Interviewer: The target is a Lactonifactor protein of the polyketide cyclase / dehydrase and lipid transport family.

Target sequence: MSRYYEEVSVLGDRKLIEEAAGRYLQKEGFQEMGEEGLWGKLYSITGGPHFIQLTMGEGRVAVQAWIKIALLPRLWIGEMGLKGLYGFLAKRQMRRRLEELEKVMKGV

Starting minibinder: NFLDGLTLEELLAFLVYYISQYDDEEEGYEALKELIRAFEEKGDLSPAQEEVYEHMKNLAEQYEASQENQ

Predicted starting complex, target first:
């Protein structure tokens, strides 16, 4: 299964875009993971962590997203993209977040 | 049969593999129903198979409920 990947065309200043995206992601419960542009929401009752990676470029931002889903407390199926039935509620929520994130970045 | 040689972990991995063949949620749901039917037709489920069966039923019910609210 492949990660979600999209490139978002942006017109605003890179620093302002980073700040706006960060405010949105923090509002949604994500935290910086120590790598540039990597955001994670590690707390989840129904599944494993959710990740968003932002890579800033000239006039665009590359957005990757994936989730990890636990089958049992000790069993993980690795990372999944945002399509398919398994974990569909989390995946739908992530897709909605990414739509809003894109609007936030484009509005700068 | 094929399922009788699998641990709980292997059965869960197989379930996810089988229904994840499809990017489309509805197609995955149809595949899930195929697996549920196969377990029901097999009968004599081991404890591990029963646990996976209950998981599959719960997933199907969750998806069905989500469709009623659309």
């Amino acid at each position: 299964m492949s990660r979600y990947y999209e490139e978002v065309s942006v017109l605003g200043d890179r620093k302002l875009i980073e700040e706006a995206a960060g405010r949105y992601l923090q509002k949604e419960g994500f935290q910086e993971m120590g790598e540039e542009g990597l955001w994670g929401k590690l707390y989840s009752i129904t599944g494993g962590p959710h990740f968003i990676q932002l890579t800033m470029g000239e006039g665009r931002v590359a957005v990757q997203a994936w989730i990890k889903i636990a089958l049992l407390p000790r069993l993980w199926i690795g990372e999944m993209g945002l399509k398919g039935l398994y974990g569909f509620l989390a995946k739908r929520q992530m897709r909605r977040r990414l739509e809003e994130l894109e609007k936030v970045m484009k509005g700068v | 049969n094929f399922l009788d040689g699998l641990t709980l972990e292997e059965l869960l991995a197989f379930l996810v593999y089988y229904i994840s063949q499809y990017d489309d949620e509805e197609e995955g749901y149809e595949a899930l129903k195929e697996l549920i039917r196969a377990f029901e037709e097999k009968g004599d489920l081991s404890p591990a198979q029963e646990e996976v069966y209950e998981h599959m039923k719960n997933l199907a019910e969750q998806y069905e409920a989500s469709q009623e609210n659309q």

Designer: All structures and binding outcomes here are computed predictions, not measurements.

Interviewer: The first round makes L6M, E9K and F39Y in the binder. Of the original residues, only Glu9 touches the target, at Leu75. Would this variant bind better or worse than its parent, the best design so far?

Designer: About the same, by prediction, so the parent stays. Lys9 still rests on target Leu75, and the other two make no lasting contact. Position 9 probably uses the hydrocarbon stem that glutamate and lysine share.

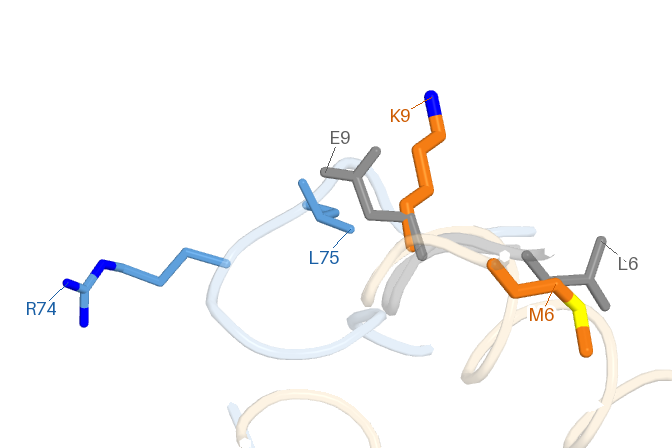
E9K and L6M with target Arg74 and Leu75, showing old side chains in gray, new ones in orange and target residues in blue. In every panel, a dashed line is a polar contact in that particular model; the description keeps to bonds found in a majority of the models.

Interviewer: Next come S20G, E51I and L59F. Ser20 and Glu51 only graze the target, while Leu59, in helix 3, lies against its Leu85, Tyr86 and Phe88. Does the variant hold on as well?

Designer: No, its predicted hold is far weaker. Phe59 loses target Tyr86, and binder Leu8 and Leu12 leave target Leu72. The larger ring may shift the binder, or glycine may loosen helix 1.

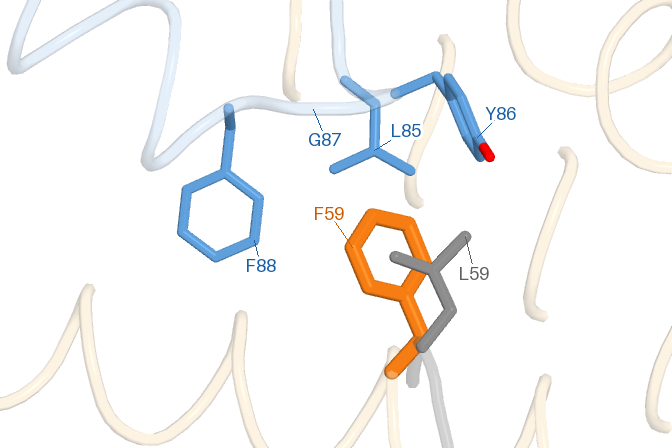
L59F with target Leu85, Tyr86 and Phe88.

Interviewer: Binder Gln62 touches target Phe88 and Leu89, and binder Ser66 touches Phe88 and hydrogen-bonds to Arg92. Should I expect Q62L with S66D to change binding?

Designer: Expect it to stay intact, with no change of parent. Leu62 keeps the same partners. Asp66 forms a salt bridge with target Arg92 while binder Gln67 loses its hydrogen bond there, possibly an even trade.

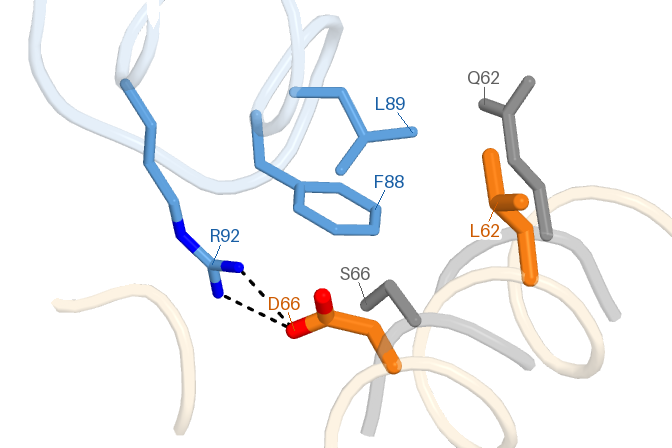
S66D and Q62L with target Phe88, Leu89 and Arg92.

Interviewer: Glu25, in binder helix 2, touches target Phe88 and forms salt bridges with Arg92 and Arg95. Where does E25L land relative to the parent?

Designer: Below it in the predictions. Leu25 lies on target Gly84 and Leu85 instead, and binder Ser66 and Gln67 lose their hydrogen bonds to Arg92. The arginines seem to need an acidic partner, which leucine cannot provide.

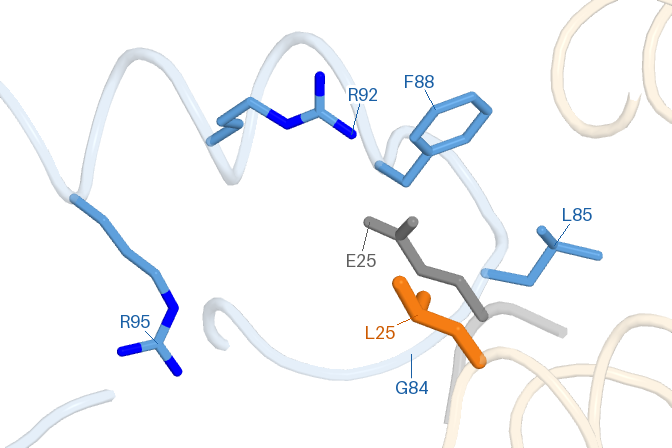
E25L with target Gly84, Leu85, Phe88, Arg92 and Arg95.

Interviewer: Binder Tyr63, in helix 3, sits against target Leu85 and Phe88. Would Y63L bind better or worse?

Designer: Far worse, as modelled. The variant cannot be placed reliably on the target, so there are no new contacts to read. As this is a lone substitution, I infer that tyrosine's broad ring supplies support that leucine lacks.

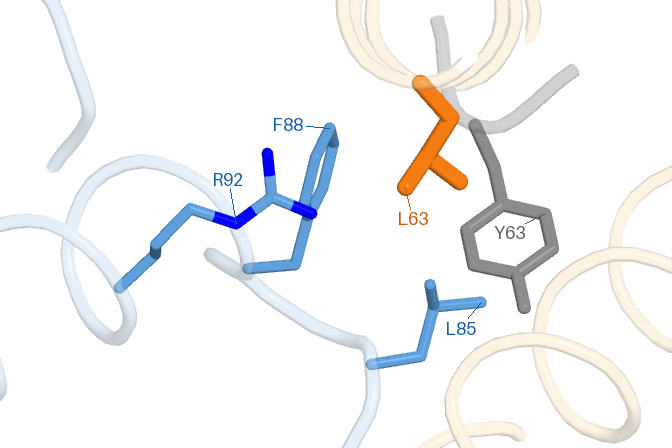
Y63L with target Leu85, Phe88 and Arg92.

Interviewer: Now take A13V, S20D and Q67M. Ala13 brushes target Leu71, Ser20 brushes target Met1, Met80 and Tyr86, and Gln67 hydrogen-bonds to target Arg92. Does the binder still hold on as well?

Designer: Yes, and it is predicted to hold even better, so this becomes the parent. Asp20 hydrogen-bonds to the target backbone at Leu85 and Tyr86 and forms a salt bridge with Lys91. A short carboxylate suits a loop's backbone NH groups beside a positive charge. With Val13 and Met67 hardly in contact, Asp20 is the likeliest cause, though it is not isolated.

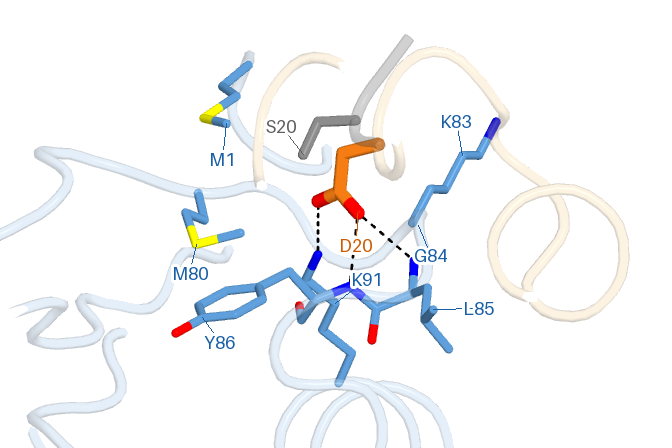
S20D with target Met1, Gly84, Leu85, Tyr86 and Lys91.

Interviewer: Binder Asp23, in a loop, pairs with target Lys83 and makes a backbone hydrogen bond to Gly84. Val13 and Tyr29 only skim the target. Should V13F, D23P and Y29S change binding?

Designer: Predicted binding is left intact, and the parent stays. Pro23 gives up the salt bridge but keeps the backbone bond and still touches Lys83, suggesting that the charge is dispensable. Phe13 and Ser29 remain peripheral.

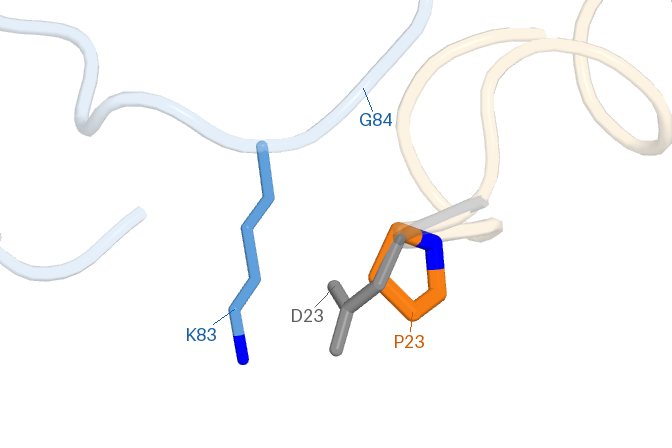
D23P with target Lys83 and Gly84.

Interviewer: In helix 3, binder His55 hydrogen-bonds to target Tyr86, and Gln62 meets target Phe88 and Leu89. Where does H55K with Q62L land?

Designer: Above the parent in predicted binding, and both are carried forward. Lys55 has no stable contact, Leu62 keeps glutamine's partners, and binder Leu59 trades target Tyr86 for Leu85. Leucine plausibly suits that oily patch, but it brought no gain alongside S66D, so the credit is uncertain.

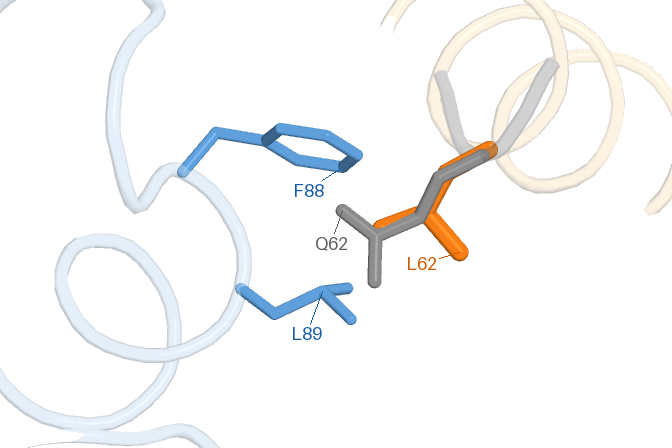
Q62L with target Phe88 and Leu89.

Interviewer: Binder Val16 touches target Leu71, Ile77 and Tyr86, while Asp20 engages the target loop and Lys91. Would V16I with D20S bind better or worse?

Designer: Far worse, the prediction says. Ile16 keeps the same partners, but Ser20 loses the backbone hydrogen bonds and the salt bridge. That again points to aspartate, although isoleucine's extra bulk could contribute.

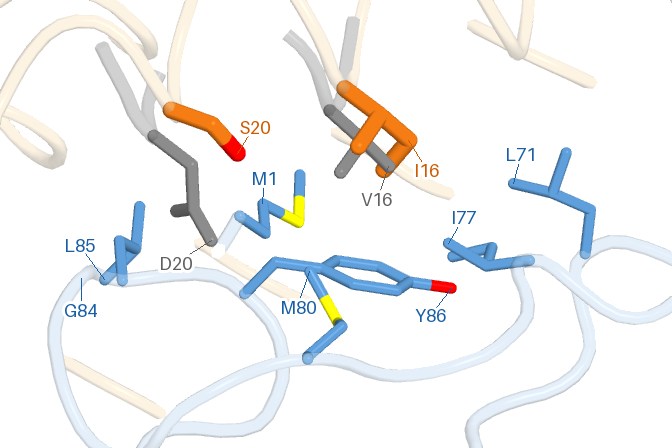
V16I and D20S with target Leu71, Ile77, Gly84, Leu85 and Tyr86.

Interviewer: Consider I19V, Y29R and Y63N. Ile19 rests on target Leu85 and Tyr86, Tyr29 grazes Leu85, and Tyr63 covers Leu85 and Phe88. Does this variant hold on as well?

Designer: No, its computed hold is much weaker. The new residues keep those partners, but helix 1 slides from target Leu72 and Leu75 toward Ile77. Losing the ring at 63 is a reasonable suspect, given Y63L.

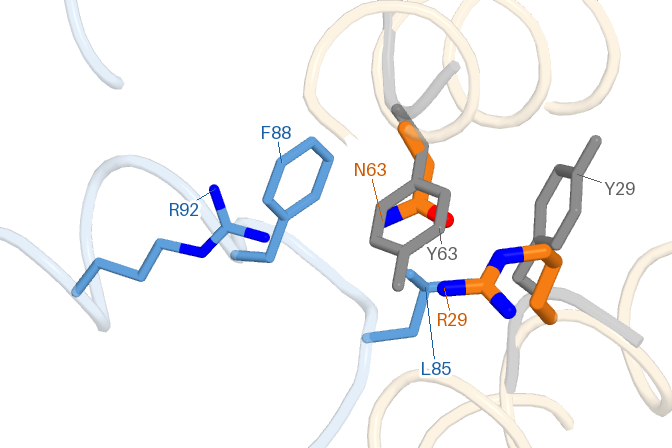
Y63N and Y29R with target Leu85, Phe88 and Arg92.

Interviewer: Binder Leu32, in helix 2, touches target Leu85, and Leu62 touches target Phe88 and Leu89. Should I expect L32V with L62F to leave binding intact?

Designer: Expect a large change for the worse. No trustworthy bound arrangement emerges, so contacts cannot explain it. Valine may leave a gap, or phenylalanine may crowd its neighbors.

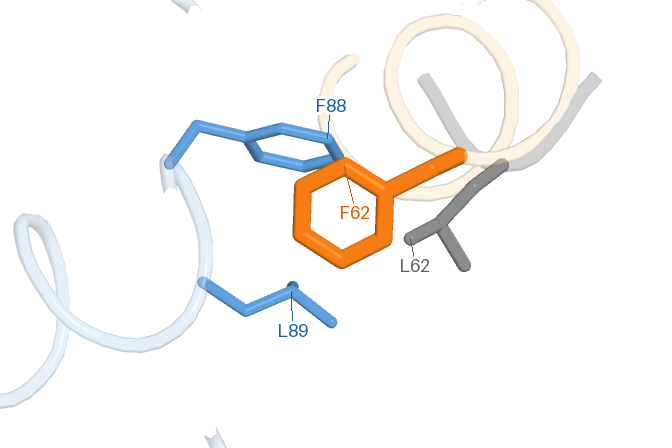
L62F, overlaid on the parent's pose, with target Phe88 and Leu89.

Interviewer: Binder Val13 lightly touches target Leu71 and Leu75, as Tyr29 does target Leu85. Where does V13W with Y29F land?

Designer: Below the parent, as modelled. Trp13 settles on target Leu71 and Ile77, while binder Val16 loses Leu71. The big ring may displace a useful contact, though removing Tyr29's hydroxyl could also matter.

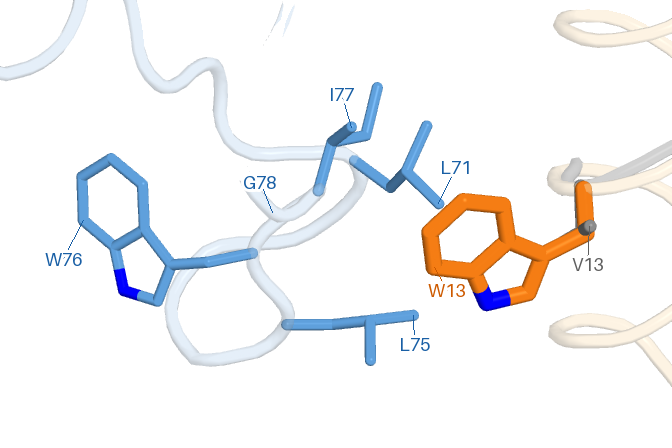
V13W with target Leu71, Leu75, Trp76 and Ile77.

Interviewer: What about D23Y, Y29W and L59Q? Asp23 meets target Lys83 and Gly84, Tyr29 skims target Leu85, and Leu59 lies on Leu85 and Phe88. Better or worse?

Designer: Far worse in the prediction, with no dependable placement to inspect. A polar glutamine may be a poor match for that hydrophobic patch, but either new aromatic ring could interfere too.

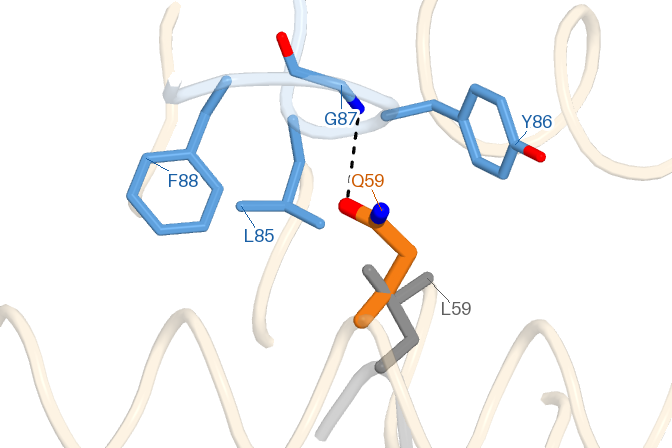
L59Q with target Leu85, Tyr86 and Phe88.

Interviewer: With Asp23 still at target Lys83 and Gly84, and Leu32 against target Leu85, does a binder carrying D23E and L32A hold on as well?

Designer: No, it is predicted to hold less well. Glu23 keeps the backbone bond and makes a salt bridge to Lys83, but Ala32 scarcely reaches Leu85. Lost hydrophobic packing is the likelier cause, consistent with the round containing L32V.

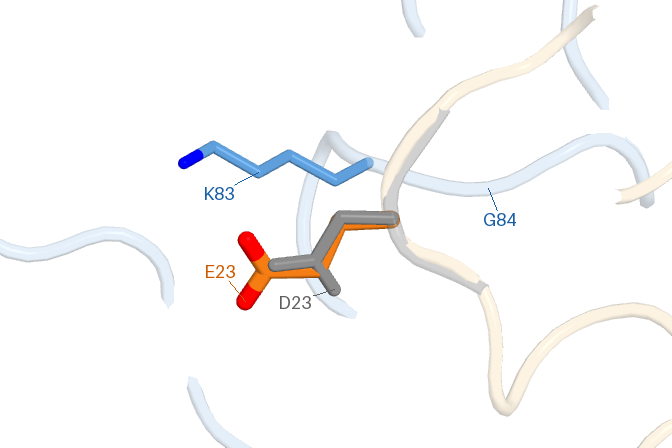
D23E with target Lys83 and Gly84.

Interviewer: Binder Leu12, in helix 1, contacts target Leu71 and Leu72, and Tyr63 contacts target Leu85 and Phe88. Should L12F with Y63I change binding?

Designer: Yes, predicted binding falls sharply. Phe12 leaves Leu72 and spreads over target Ile69, Leu71, Ile77 and Tyr86, while Ile63 keeps tyrosine's partners. Helix 1 shifts much as in the round containing Y63N, so the lost tyrosine may matter as much as the added phenylalanine.

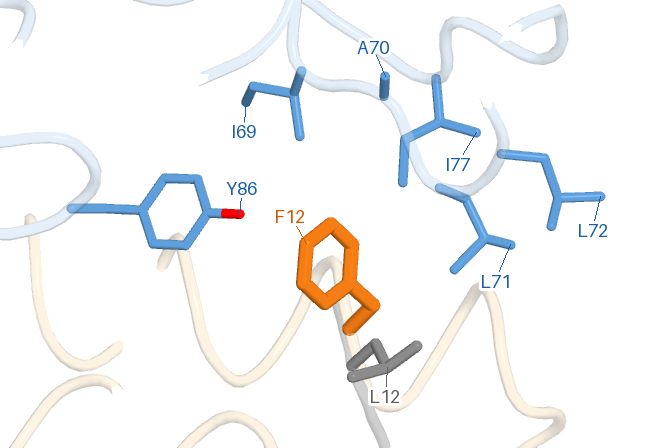
L12F with target Ile69, Leu71, Leu72, Ile77 and Tyr86.

Interviewer: Starting again from Leu12 on target Leu71 and Leu72, where does L12M alone land?

Designer: Above the parent, by prediction, and it is carried forward. Met12 keeps both leucines, while binder Val16 loses target Ile77. Those contacts don't explain the gain, though flexible methionine may fit the strand more comfortably.

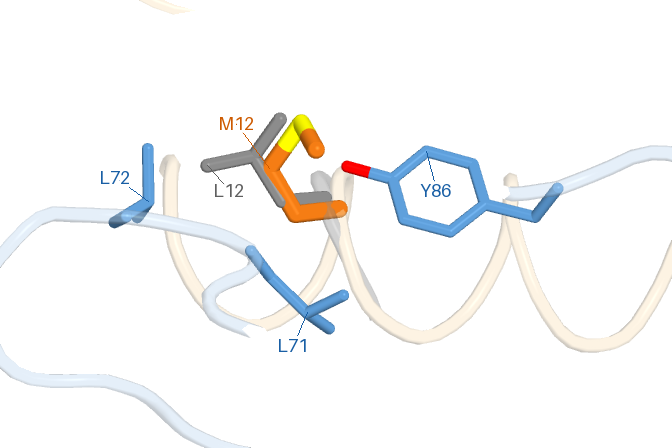
L12M with target Leu71, Leu72 and Tyr86.

Interviewer: Now come L8M, E25D and L59A. Leu8 touches target Leu72, Glu25 pairs with target Arg92 and Arg95, and Leu59 meets target Leu85 and Phe88. Does the variant hold on as well?

Designer: No, its modelled hold is far weaker. Met8 moves to target Leu71, Asp25 touches target Leu85 and loses the salt bridges, and Ala59 makes no lasting contact. Both shortened side chains probably lack the necessary reach, but their effects cannot be separated from Met8's.

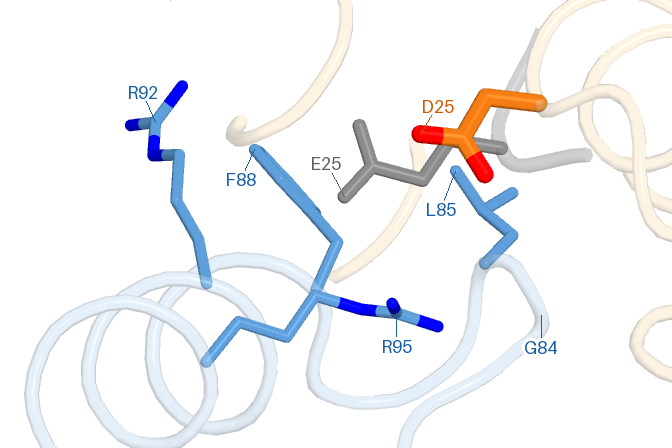
E25D with target Leu85, Phe88, Arg92 and Arg95.

Interviewer: Which design is best overall?

Designer: The one carrying L12M, A13V, S20D, H55K, Q62L and Q67M. It is predicted to bind far better than the start, with a confidently modelled interface.

Final sequence: NFLDGLTLEELMVFLVYYIDQYDDEEEGYEALKELIRAFEEKGDLSPAQEEVYEKMKNLAELYEASMENQ

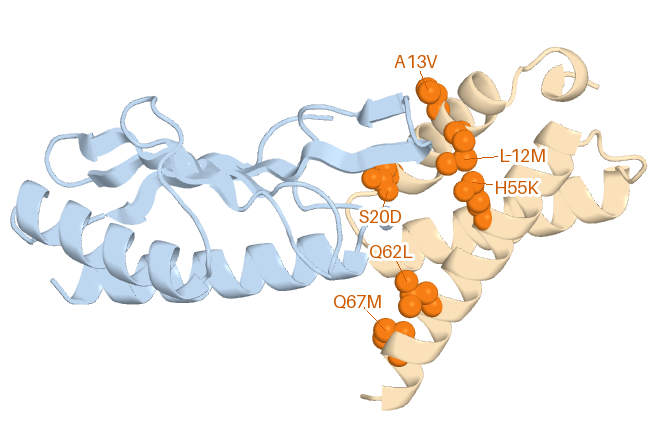
The final complex, with the target in pale blue, the binder in pale orange and side chains that differ from the start as orange spheres.

Interviewer: What does this target want from a binder?

Designer: The predictions favor hydrophobic cover for target Leu85, Tyr86, Phe88 and Leu89, supplied by binder Ile19, leucines at 32, 59 and 62, and especially Tyr63. Along target Leu71 and Leu72, they favor methionine at binder position 12, flanked by Leu8 and Val16. They also favor acids of suitable length: Asp20 for the target's loop backbone and Lys91, and Glu25 for its Arg92 and Arg95. Binder positions 9 and 23 appear more tolerant of changes in charge.

They disfavor replacing Tyr63 or removing Glu25's charge. From combined substitutions, they also suggest avoiding the loss of Asp20, smaller residues at 32, departures from leucine at 59, and bulky rings at 12 or 62.